Antibody mutations against an ExbD/TolR family protein

The target is an ExbD/TolR family protein from Asticcacaulis, possibly just one domain of it. Its site combines a helical stretch from Tyr88 to Gln99, strand residues Val82 and Ile106 through Arg110, and neighbouring loops.

Target sequence: MTYKNATVIASIAVAFLHPPVATARTDPPAAVAIDVTIVVRVVDAKTVRVDDQDVAIGDLRTVLATQQGTAATRQTRILLAVSPQTPYDDFMAVLKQIQAWGYVRIALVRDDR

Starting antibody Fv: VH: EVQLVESGGGLIQPGGSLRLSCAASGFTFSDYNMSWVRQAPGKGLEWVSVIHNDGSTYYADSVKGRFTISRDNSKNTLYLQMSSLRAEDTAVYYCARMGFFEDHYWGQGTMVTVSS VL: DIQMTQSPFTLSASVGDRVTITCRASQSILNMLNWYQQKPGKAPKLLIYAASNLKSGVPSRFSGSESGTDFTLTISSLQPEDFATYYCQQDFNDRFTFGQGTKVEIK

Modelled complex:
């Protein structure tokens, strides 16, 4: 006798995945709050890098929206990475744009690849 | 080695004018934003002004309209032109490069005394 | 301007004490807060950048933390060379405002 459990996670910030006797499909993960973190590396005022792909600032909003999926913008964490040699004005230009789109969970981090 | 050396401080009467200079060495001066920070005797640090590498300038409300920050990239020199000086402008004036992370460098300061 | 409210203004302590200094920003500044130490007659010296990161060469008894708009500098065991004035400073925008300072004095 085998006991099958669907594990339901009704809490914040988990994704995972499982099934039985009937026809077999792994159930989709329970609907939980998704805690998404996106690393945005500043190349210059007009270009960033996300997942090792150069992204023009004009395309960045769409790239962020794709990366965050169904996560709320205000819950999405942005790690804004710079090197010590990054011009401050380039960082500020990118930061101001990201804030204007409604992202609030932003942190400055060192870009050490 | 990054070095910042302020000069041009001294005694001036209220209403007078004075220009401070900061000689920079050990880095590519034109790539960096540069700031002035002052400290009145026995008081805390007060940010005064910044000039960006693109030439944009910003000022504390207490000095706006009276002070002008500028730079000469060919001489690696930062300036602060002070006009309409008041007793409350009496302070040590520091030249600073305040960048990301550990990128913080300060001069020794130059004293400005505004007194009758 | 972003106001940085630092407390206490003065703190009396003995060698070996745990010292805690707080700084509150008037709005969100992310983690973009620095801590400086200043001794009389000297320029300020950076201790901590980006809220919690020690500058190279700063002793590990110094630490920084954040919670929302509240930032804390902690000295876990005060040493004789730590008697100084401490400033928080925000670099979130182009107007780098400082806290009022906390003078740490010998009790």
């Amino acid at each position: 006798m085998t006991y099958k459990n669907a594990t339901v996670i009704a809490s914040i910030a988990v994704a995972f995945l499982h099934p039985p006797v009937a026809t077999a499909r792994t159930d989709p993960p329970a609907a939980v709050a998704i805690d998404v973190t996106i690393v945005v590396r500043v190349v210059d005022a007009k270009t960033v890098r996300v997942d090792d792909q150069d992204v023009a600032i004009g395309d960045l909003r769409t790239v962020l929206a794709t990366q965050q999926g169904t996560a709320a913008t205000r819950q999405t964490r942005i790690l804004l990475a710079v090197s010590p040699q990054t011009p401050y004005d380039d960082f500020m230009a990118v930061l101001k744009q990201i804030q204007a789109w409604g992202y609030v969970r932003i942190a400055l981090v060192r870009d050490d690849r | 080695e990054v070095q910042l050396v302020e000069s041009g401080g001294g005694l001036i009467q209220p209403g007078g004018s004075l220009r401070l200079s900061c000689a920079a060495s050990g880095f590519t001066f034109s790539d960096y934003n540069m700031s002035w920070v002052r400290q009145a005797p026995g008081k805390g640090l007060e940010w005064v002004s910044v000039i960006h590498n693109d030439g944009s300038t910003y000022y504390a409300d207490s000095v706006k309209g009276r002070f002008t920050i500028s730079r000469d990239n060919s001489k690696n020199t930062l300036y602060l032109q002070m006009s309409s000086l008041r007793a409350e402008d009496t302070a040590v004036y520091y030249c600073a490069r305040m960048g990301f992370f550990e990128d913080h460098y300060w001069g020794q300061g130059t004293m400005v005394t505004v007194s009758s | 301007d972003i106001q940085m409210t630092q407390s206490p203004f003065t703190l009396s302590a003995s060698v070996g004490d745990r010292v805690t200094i707080t700084c509150r920003a008037s709005q969100s500044i992310l983690n973009m807060l620095n801590w400086y130490q200043q001794k009389p007659g000297k320029a300020p010296k950076l201790l901590i950048y980006a809220a919690s990161n020690l500058k190279s060469g700063v002793p590990s008894r110094f630490s920084g933390s954040e919670s929302g708009t509240d930032f804390t500098l902690t000295i876990s065991s005060l040493q004789p060379e730590d008697f100084a004035t401490y400033y928080c400073q925000q670099d979130f925008n182009d107007r780098f405002t400082f806290g009022q300072g906390t003078k740490v004095e010998i009790k």

Every structure and outcome here is computed, not measured. Numbering runs sequentially along each chain, and residues not labelled heavy-chain or light-chain are the target's. The baseline is the best design so far.

1. Problem: This mutant has alanine in place of heavy-chain Asn33, arginine for heavy-chain His52, asparagine for light-chain Met32 and aspartate for light-chain Phe92. The originals respectively graze Tyr88, graze Asp89, pack against Phe91 and Leu108, and rest on Leu95. Would adopting it improve predicted binding? Solution: No, it is a large setback, with no reliable pose. Polar groups may suit that hydrophobic surface poorly, but no mutation is isolated. The baseline stays.

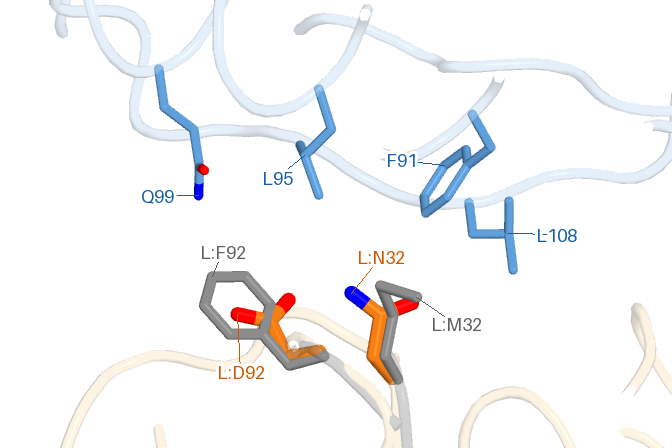
Asparagine and aspartate at light-chain 32 and 92, overlaid on the earlier pose near Phe91, Leu95 and Leu108, with old side chains gray, new ones orange and target residues blue. Dashes in these pictures mark polar contacts in a single prediction; only those that persist from model to model count as bonds in the text.

2. Problem: Light-chain Asp91 hydrogen-bonds to Tyr88 through its backbone. How does tyrosine in its place fare against the baseline? Solution: It fares better in the prediction and is kept. The hydrogen bond survives, the ring packs against Leu108, and heavy-chain His52 settles against Tyr88. An aromatic ring probably suits these nonpolar surroundings better than a carboxylate.

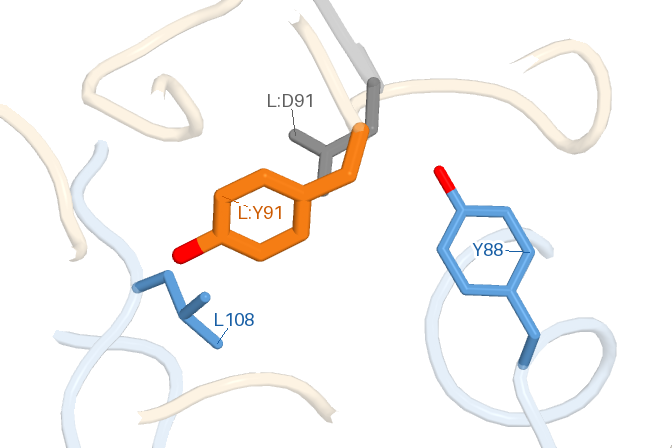
Tyrosine in place of light-chain Asp91, with Tyr88 and Leu108.

3. Problem: Light-chain Asp94 lies against Tyr88, close to Asp89. Would isoleucine in its place help or hurt? Solution: It is predicted to help and is carried forward. Isoleucine keeps the Tyr88 contact, although heavy-chain His52 loses its own. The gain likely comes from removing repulsion between two negative charges.

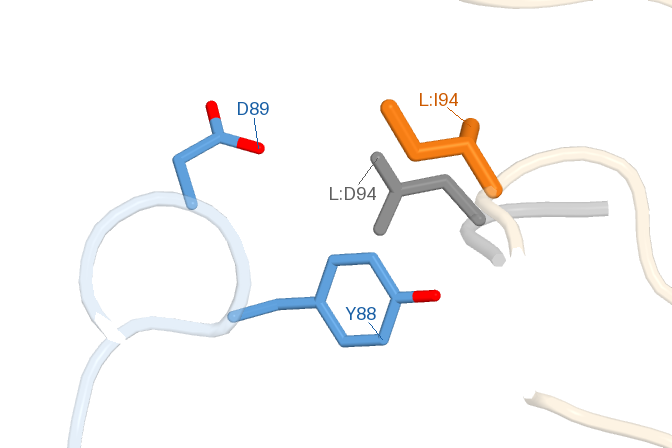
Isoleucine in place of light-chain Asp94, with Tyr88 and Asp89.

4. Problem: Heavy-chain Asn53 has no lasting target contact. True or false: aspartate in its place would cost binding. Solution: True, the predicted loss is large, and the baseline stays. The new carboxylate sits near Asp89, suggesting charge repulsion.

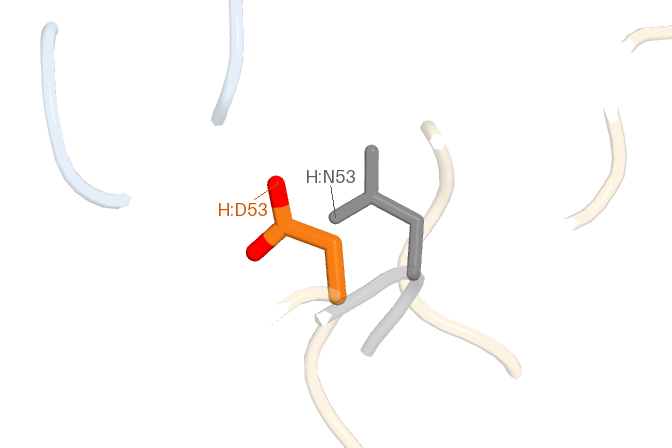
Aspartate in place of heavy-chain Asn53, with no target residue close enough to draw.

5. Problem: Light-chain Tyr91 bonds to Tyr88 through its backbone and leans on Leu108. Should arginine in its place go into affinity maturation? Solution: No, it is predicted to undermine binding severely. The hydrogen bond remains and heavy-chain His52 meets Asp89, but the Leu108 packing disappears. Charge of either sign seems a poor fit here.

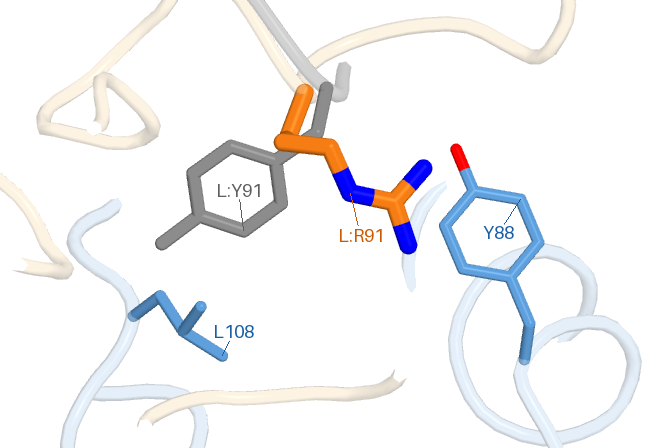
Arginine in place of light-chain Tyr91, with Tyr88 and Leu108.

6. Problem: Heavy-chain Phe100 packs against Val82, Thr86, Tyr88, Phe91 and Leu108, and heavy-chain Phe101 against Val82, Pro84 and Leu108 through Arg110. Heavy-chain Tyr32 and Asp103 brush Gln85 and Pro84. Identify the impact of asparagine, valine, histidine and tyrosine in their respective places. Solution: Predicted binding strength falls sharply, no convincing pose emerges, and the baseline stays. Losing both phenylalanines plausibly strips away central packing, though the other mutations may contribute.

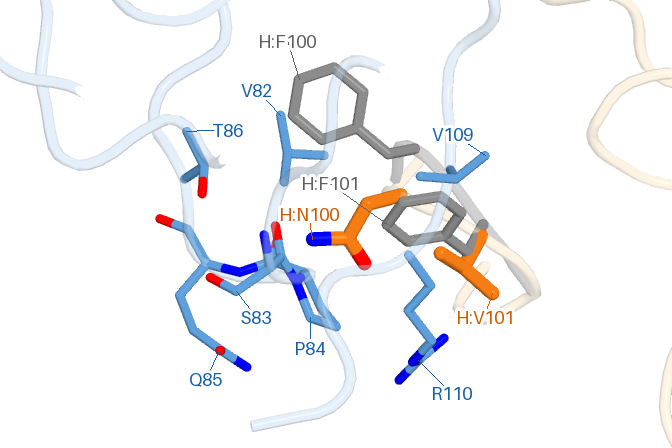
Asparagine and valine at heavy-chain 100 and 101, overlaid on the earlier pose near Val82, Pro84 and Arg110.

7. Problem: This mutant has isoleucine in place of those same two phenylalanines, leucine for light-chain Asn31 and tryptophan for light-chain Met32. The asparagine touches Ala107 and Leu108 and bonds to the latter's backbone; the methionine contacts Phe91 and Leu108. Would switching improve the baseline? Solution: No, the model shows a major setback and no dependable pose. All the replacements are hydrophobic, so shape or the forfeited hydrogen bond may matter.

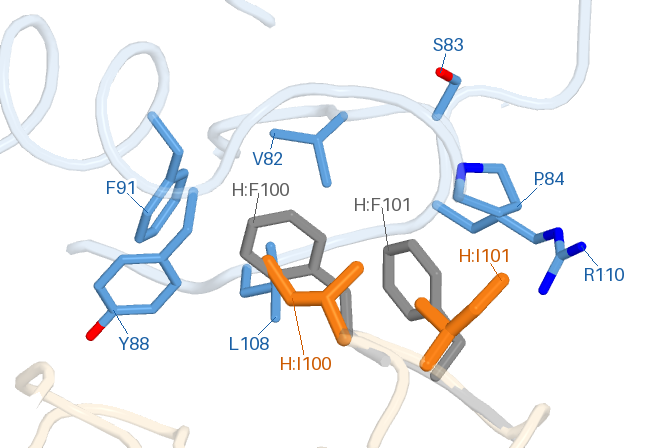
Isoleucines at heavy-chain 100 and 101, overlaid on the earlier pose near Val82, Tyr88, Phe91 and Leu108.

8. Problem: Threonine stands in place of the closely packed heavy-chain Phe100. Phenylalanine and leucine replace heavy-chain Tyr58 and Asp103, which skim Asp89 and Pro84. Lysine replaces light-chain Asn93, whose backbone bonds to Tyr88. How does this mutant fare? Solution: It fares far worse in the prediction, lacks a trustworthy pose and is dropped. Threonine may be too small and polar for the hydrophobic patch, but its share is unknown.

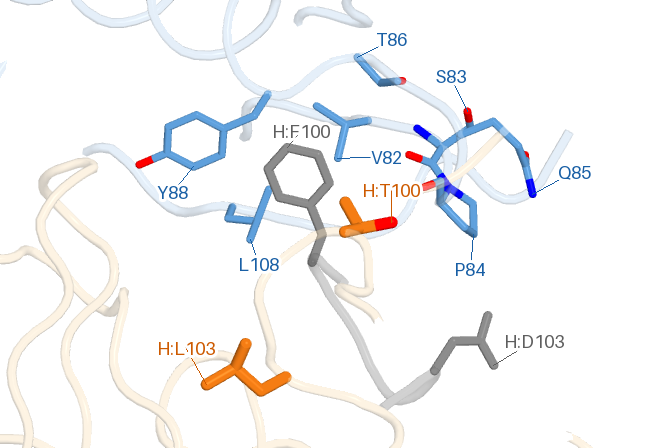
Threonine and leucine at heavy-chain 100 and 103, overlaid on the earlier pose near Val82, Pro84 and Tyr88.

9. Problem: Heavy-chain Glu102 makes no consistent target contact. Would aspartate in its place help or hurt? Solution: Neither, really, by the prediction, so glutamate stays. Aspartate forms a salt bridge with Arg110, but the cost of shedding water may offset the attraction.

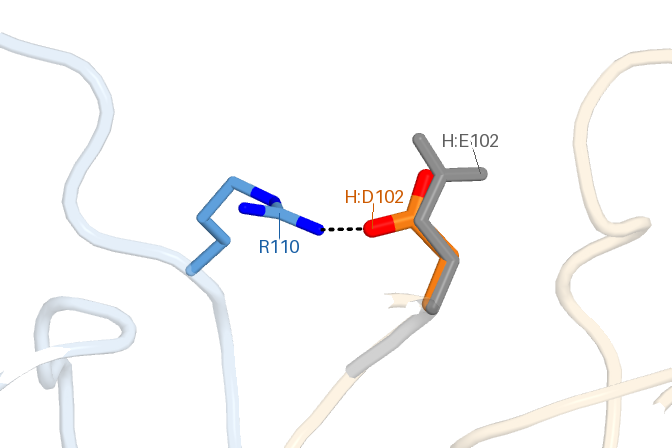
Aspartate in place of heavy-chain Glu102, with Arg110.

10. Problem: This mutant has proline, glycine, tryptophan and serine in place of light-chain Leu30, Asn31, Phe92 and Asn93. The first packs against Leu95 and Ile106, the second holds Ala107 and Leu108, and the last two bond to Tyr88 through their backbones, with the phenylalanine also touching Leu95. True or false: binding suffers. Solution: True, much predicted binding is lost, along with any credible pose. Proline and glycine could reshape their loop, though the cause is unresolved. The baseline stays.

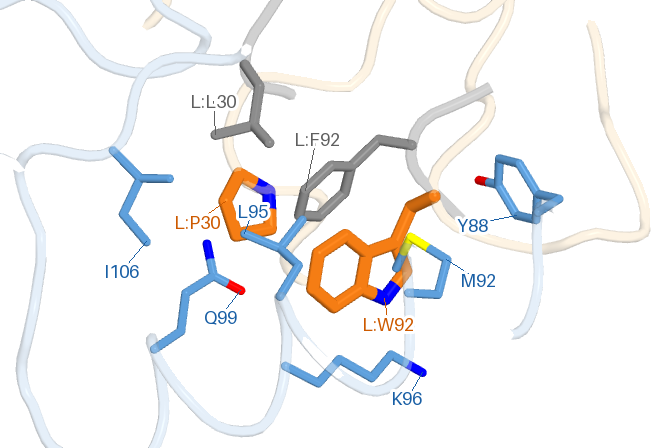
Tryptophan and proline at light-chain 92 and 30, with Tyr88, Met92, Leu95 and Ile106.

11. Problem: Arginine stands in place of heavy-chain His52, which grazes Asp89, and leucine replaces heavy-chain Phe100, which spans the patch from Val82 to Leu108. Glycine replaces light-chain Phe92, which contacts Tyr88 and Leu95, and tyrosine replaces light-chain Ile94, which rests on Tyr88. Should this mutant go into affinity maturation? Solution: Yes, it is predicted to boost binding and becomes the baseline. The arginine forms a salt bridge with Asp89. The tyrosine hydrogen-bonds to Asp89 and packs against it, Tyr88 and Met92. The leucine retains Tyr88, Phe91 and Leu108, while the glycine only skims Tyr88 and Met92. Heavy-chain Asn33 now bonds to Asp89, and heavy-chain Asp54 no longer sits near that charge. Arg110 gains a salt bridge from heavy-chain Glu102 and a hydrogen bond from light-chain Tyr49. Better pairing around Asp89 is a likely benefit, though the mutations share the credit.

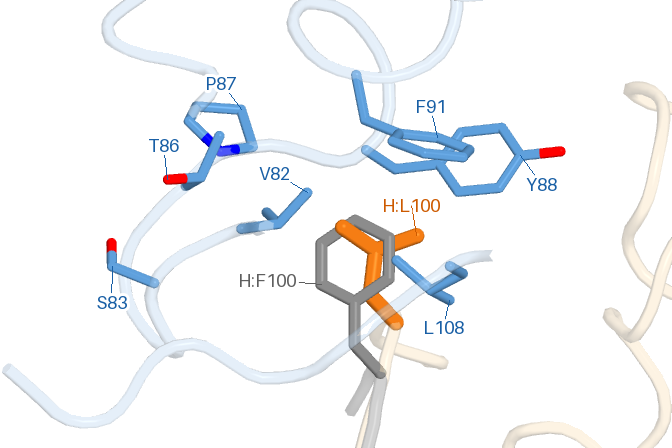
Leucine in place of heavy-chain Phe100, with Val82, Tyr88, Phe91 and Leu108.

12. Problem: Light-chain Tyr91 now packs against Tyr88 and Leu108 and keeps its backbone bond. Identify the impact of tryptophan in its place. Solution: Predicted binding strength decreases, so tyrosine stays. Tryptophan keeps the bond and Leu108 but loses the Tyr88 packing. Light-chain Asn31 stops packing on Ala107 and Leu108, and light-chain Tyr49 releases Arg110. Heavy-chain Leu100 gains Val82 and Pro84, and heavy-chain Tyr32 bonds to the Gln85 backbone. The larger ring may shift the antibody unfavorably.

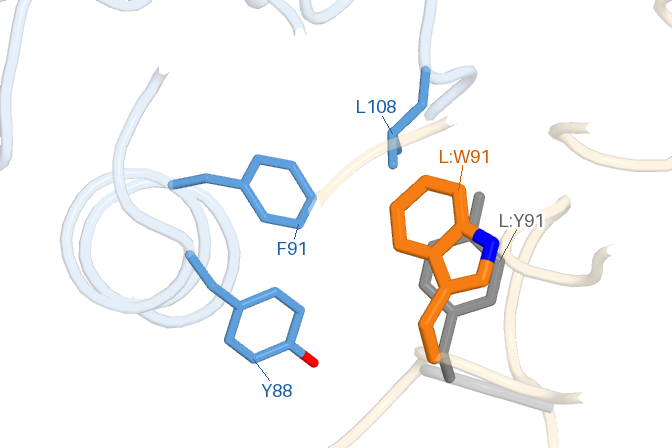
Tryptophan in place of light-chain Tyr91, with Tyr88, Phe91 and Leu108.

13. Problem: Aspartates stand in place of heavy-chain Asn53, which brushes Asp89, and light-chain Tyr49, which bonds to Arg110. Tryptophan replaces light-chain Tyr94, which engages Tyr88, Asp89 and Met92, and tyrosine replaces light-chain Phe96, which rests on Tyr88. Would switching improve the baseline? Solution: No, the predicted setback is large. Neither aspartate holds a contact, and the new tyrosine merely grazes Tyr88. Tryptophan keeps Tyr88 and the Asp89 hydrogen bond but loses Met92. Heavy-chain Asn33, Phe101 and Glu102 let go of Asp89, Pro84 and Arg110 respectively. The losses probably add up.

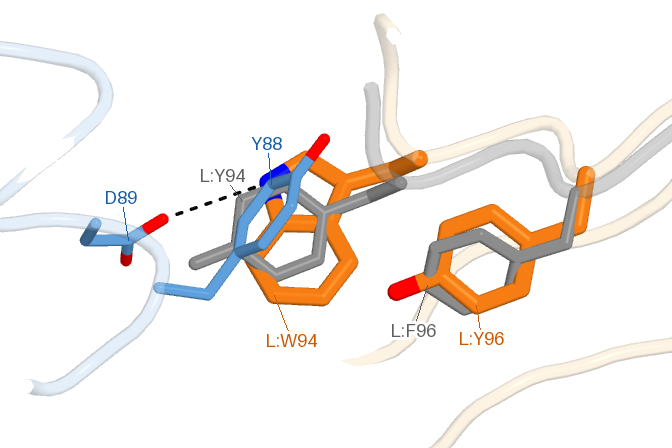
Tryptophan and tyrosine at light-chain 94 and 96, with Tyr88 and Asp89 and the old binder overlaid on the new pose.

14. Problem: Heavy-chain Ser56 has no stable target contact. How does arginine in its place fare? Solution: It fares about equally in the prediction, and serine stays. Arginine finds no steady partner either, so its charge presumably adds little.

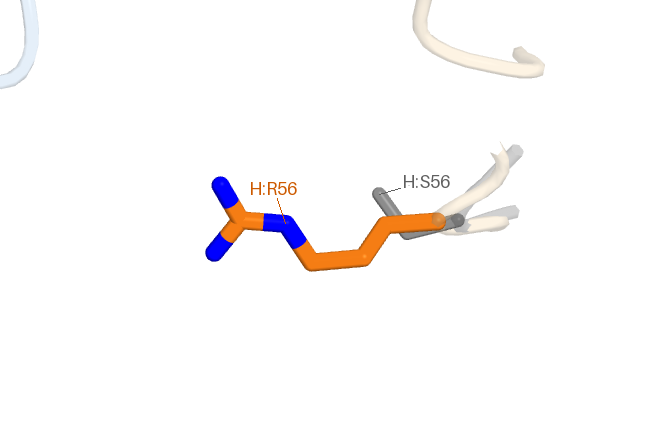
Arginine in place of heavy-chain Ser56, with no target residue close enough to draw.

15. Problem: Heavy-chain Arg52 forms a salt bridge with Asp89. Would leucine in its place help or hurt? Solution: It is predicted to hurt, so arginine stays. Leucine hardly reaches Asp89 and cannot pair with its charge. This single mutation suggests the salt bridge contributes, even though the arginine also appeared in the unsuccessful first mutant.

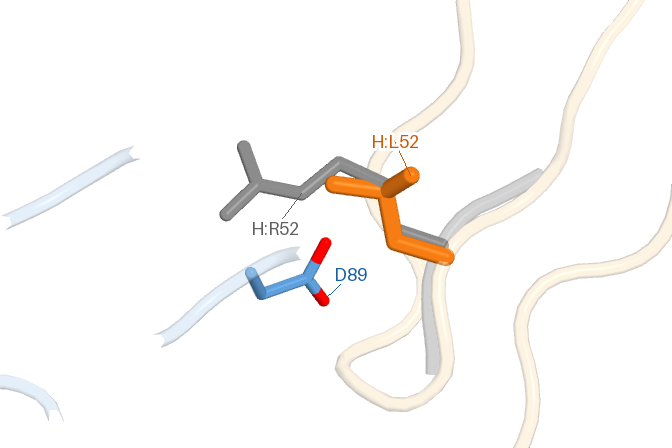
Leucine in place of heavy-chain Arg52, with Asp89.

The best design is mutant 11, with a confidently modelled interface and far better predicted binding than the start. It carries heavy-chain Arg52 and Leu100 and light-chain Tyr91, Gly92 and Tyr94.

Final sequence: VH: EVQLVESGGGLIQPGGSLRLSCAASGFTFSDYNMSWVRQAPGKGLEWVSVIRNDGSTYYADSVKGRFTISRDNSKNTLYLQMSSLRAEDTAVYYCARMGLFEDHYWGQGTMVTVSS VL: DIQMTQSPFTLSASVGDRVTITCRASQSILNMLNWYQQKPGKAPKLLIYAASNLKSGVPSRFSGSESGTDFTLTISSLQPEDFATYYCQQYGNYRFTFGQGTKVEIK

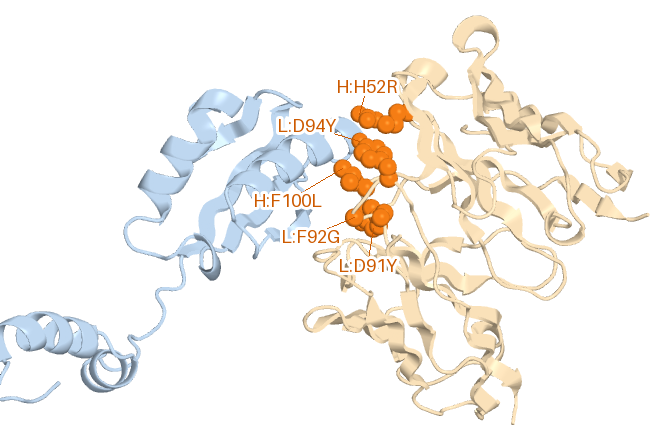
The final complex, with the target pale blue, the binder pale orange and side chains that differ from the start as orange spheres.

The predictions favor hydrophobic cover from Val82 across Tyr88, Phe91 and Leu108 to Leu95, supplied by heavy-chain Leu100 and Phe101 and light-chain Leu30, Met32 and Phe96. At light-chain 91 they prefer tyrosine to charged residues or bulkier tryptophan. Asp89 is best met by a positive charge and hydrogen-bond donors, here heavy-chain Arg52 and Asn33 and light-chain Tyr94. Light-chain Asn31 holds the Leu108 backbone, while heavy-chain Glu102 and light-chain Tyr49 engage Arg110, although an added salt bridge there brings no clear gain alone. The predictions disfavor new acidic residues near Asp89 and, less certainly because those mutations come in groups, replacing both heavy-chain phenylalanines or remodelling light-chain positions 30 to 32.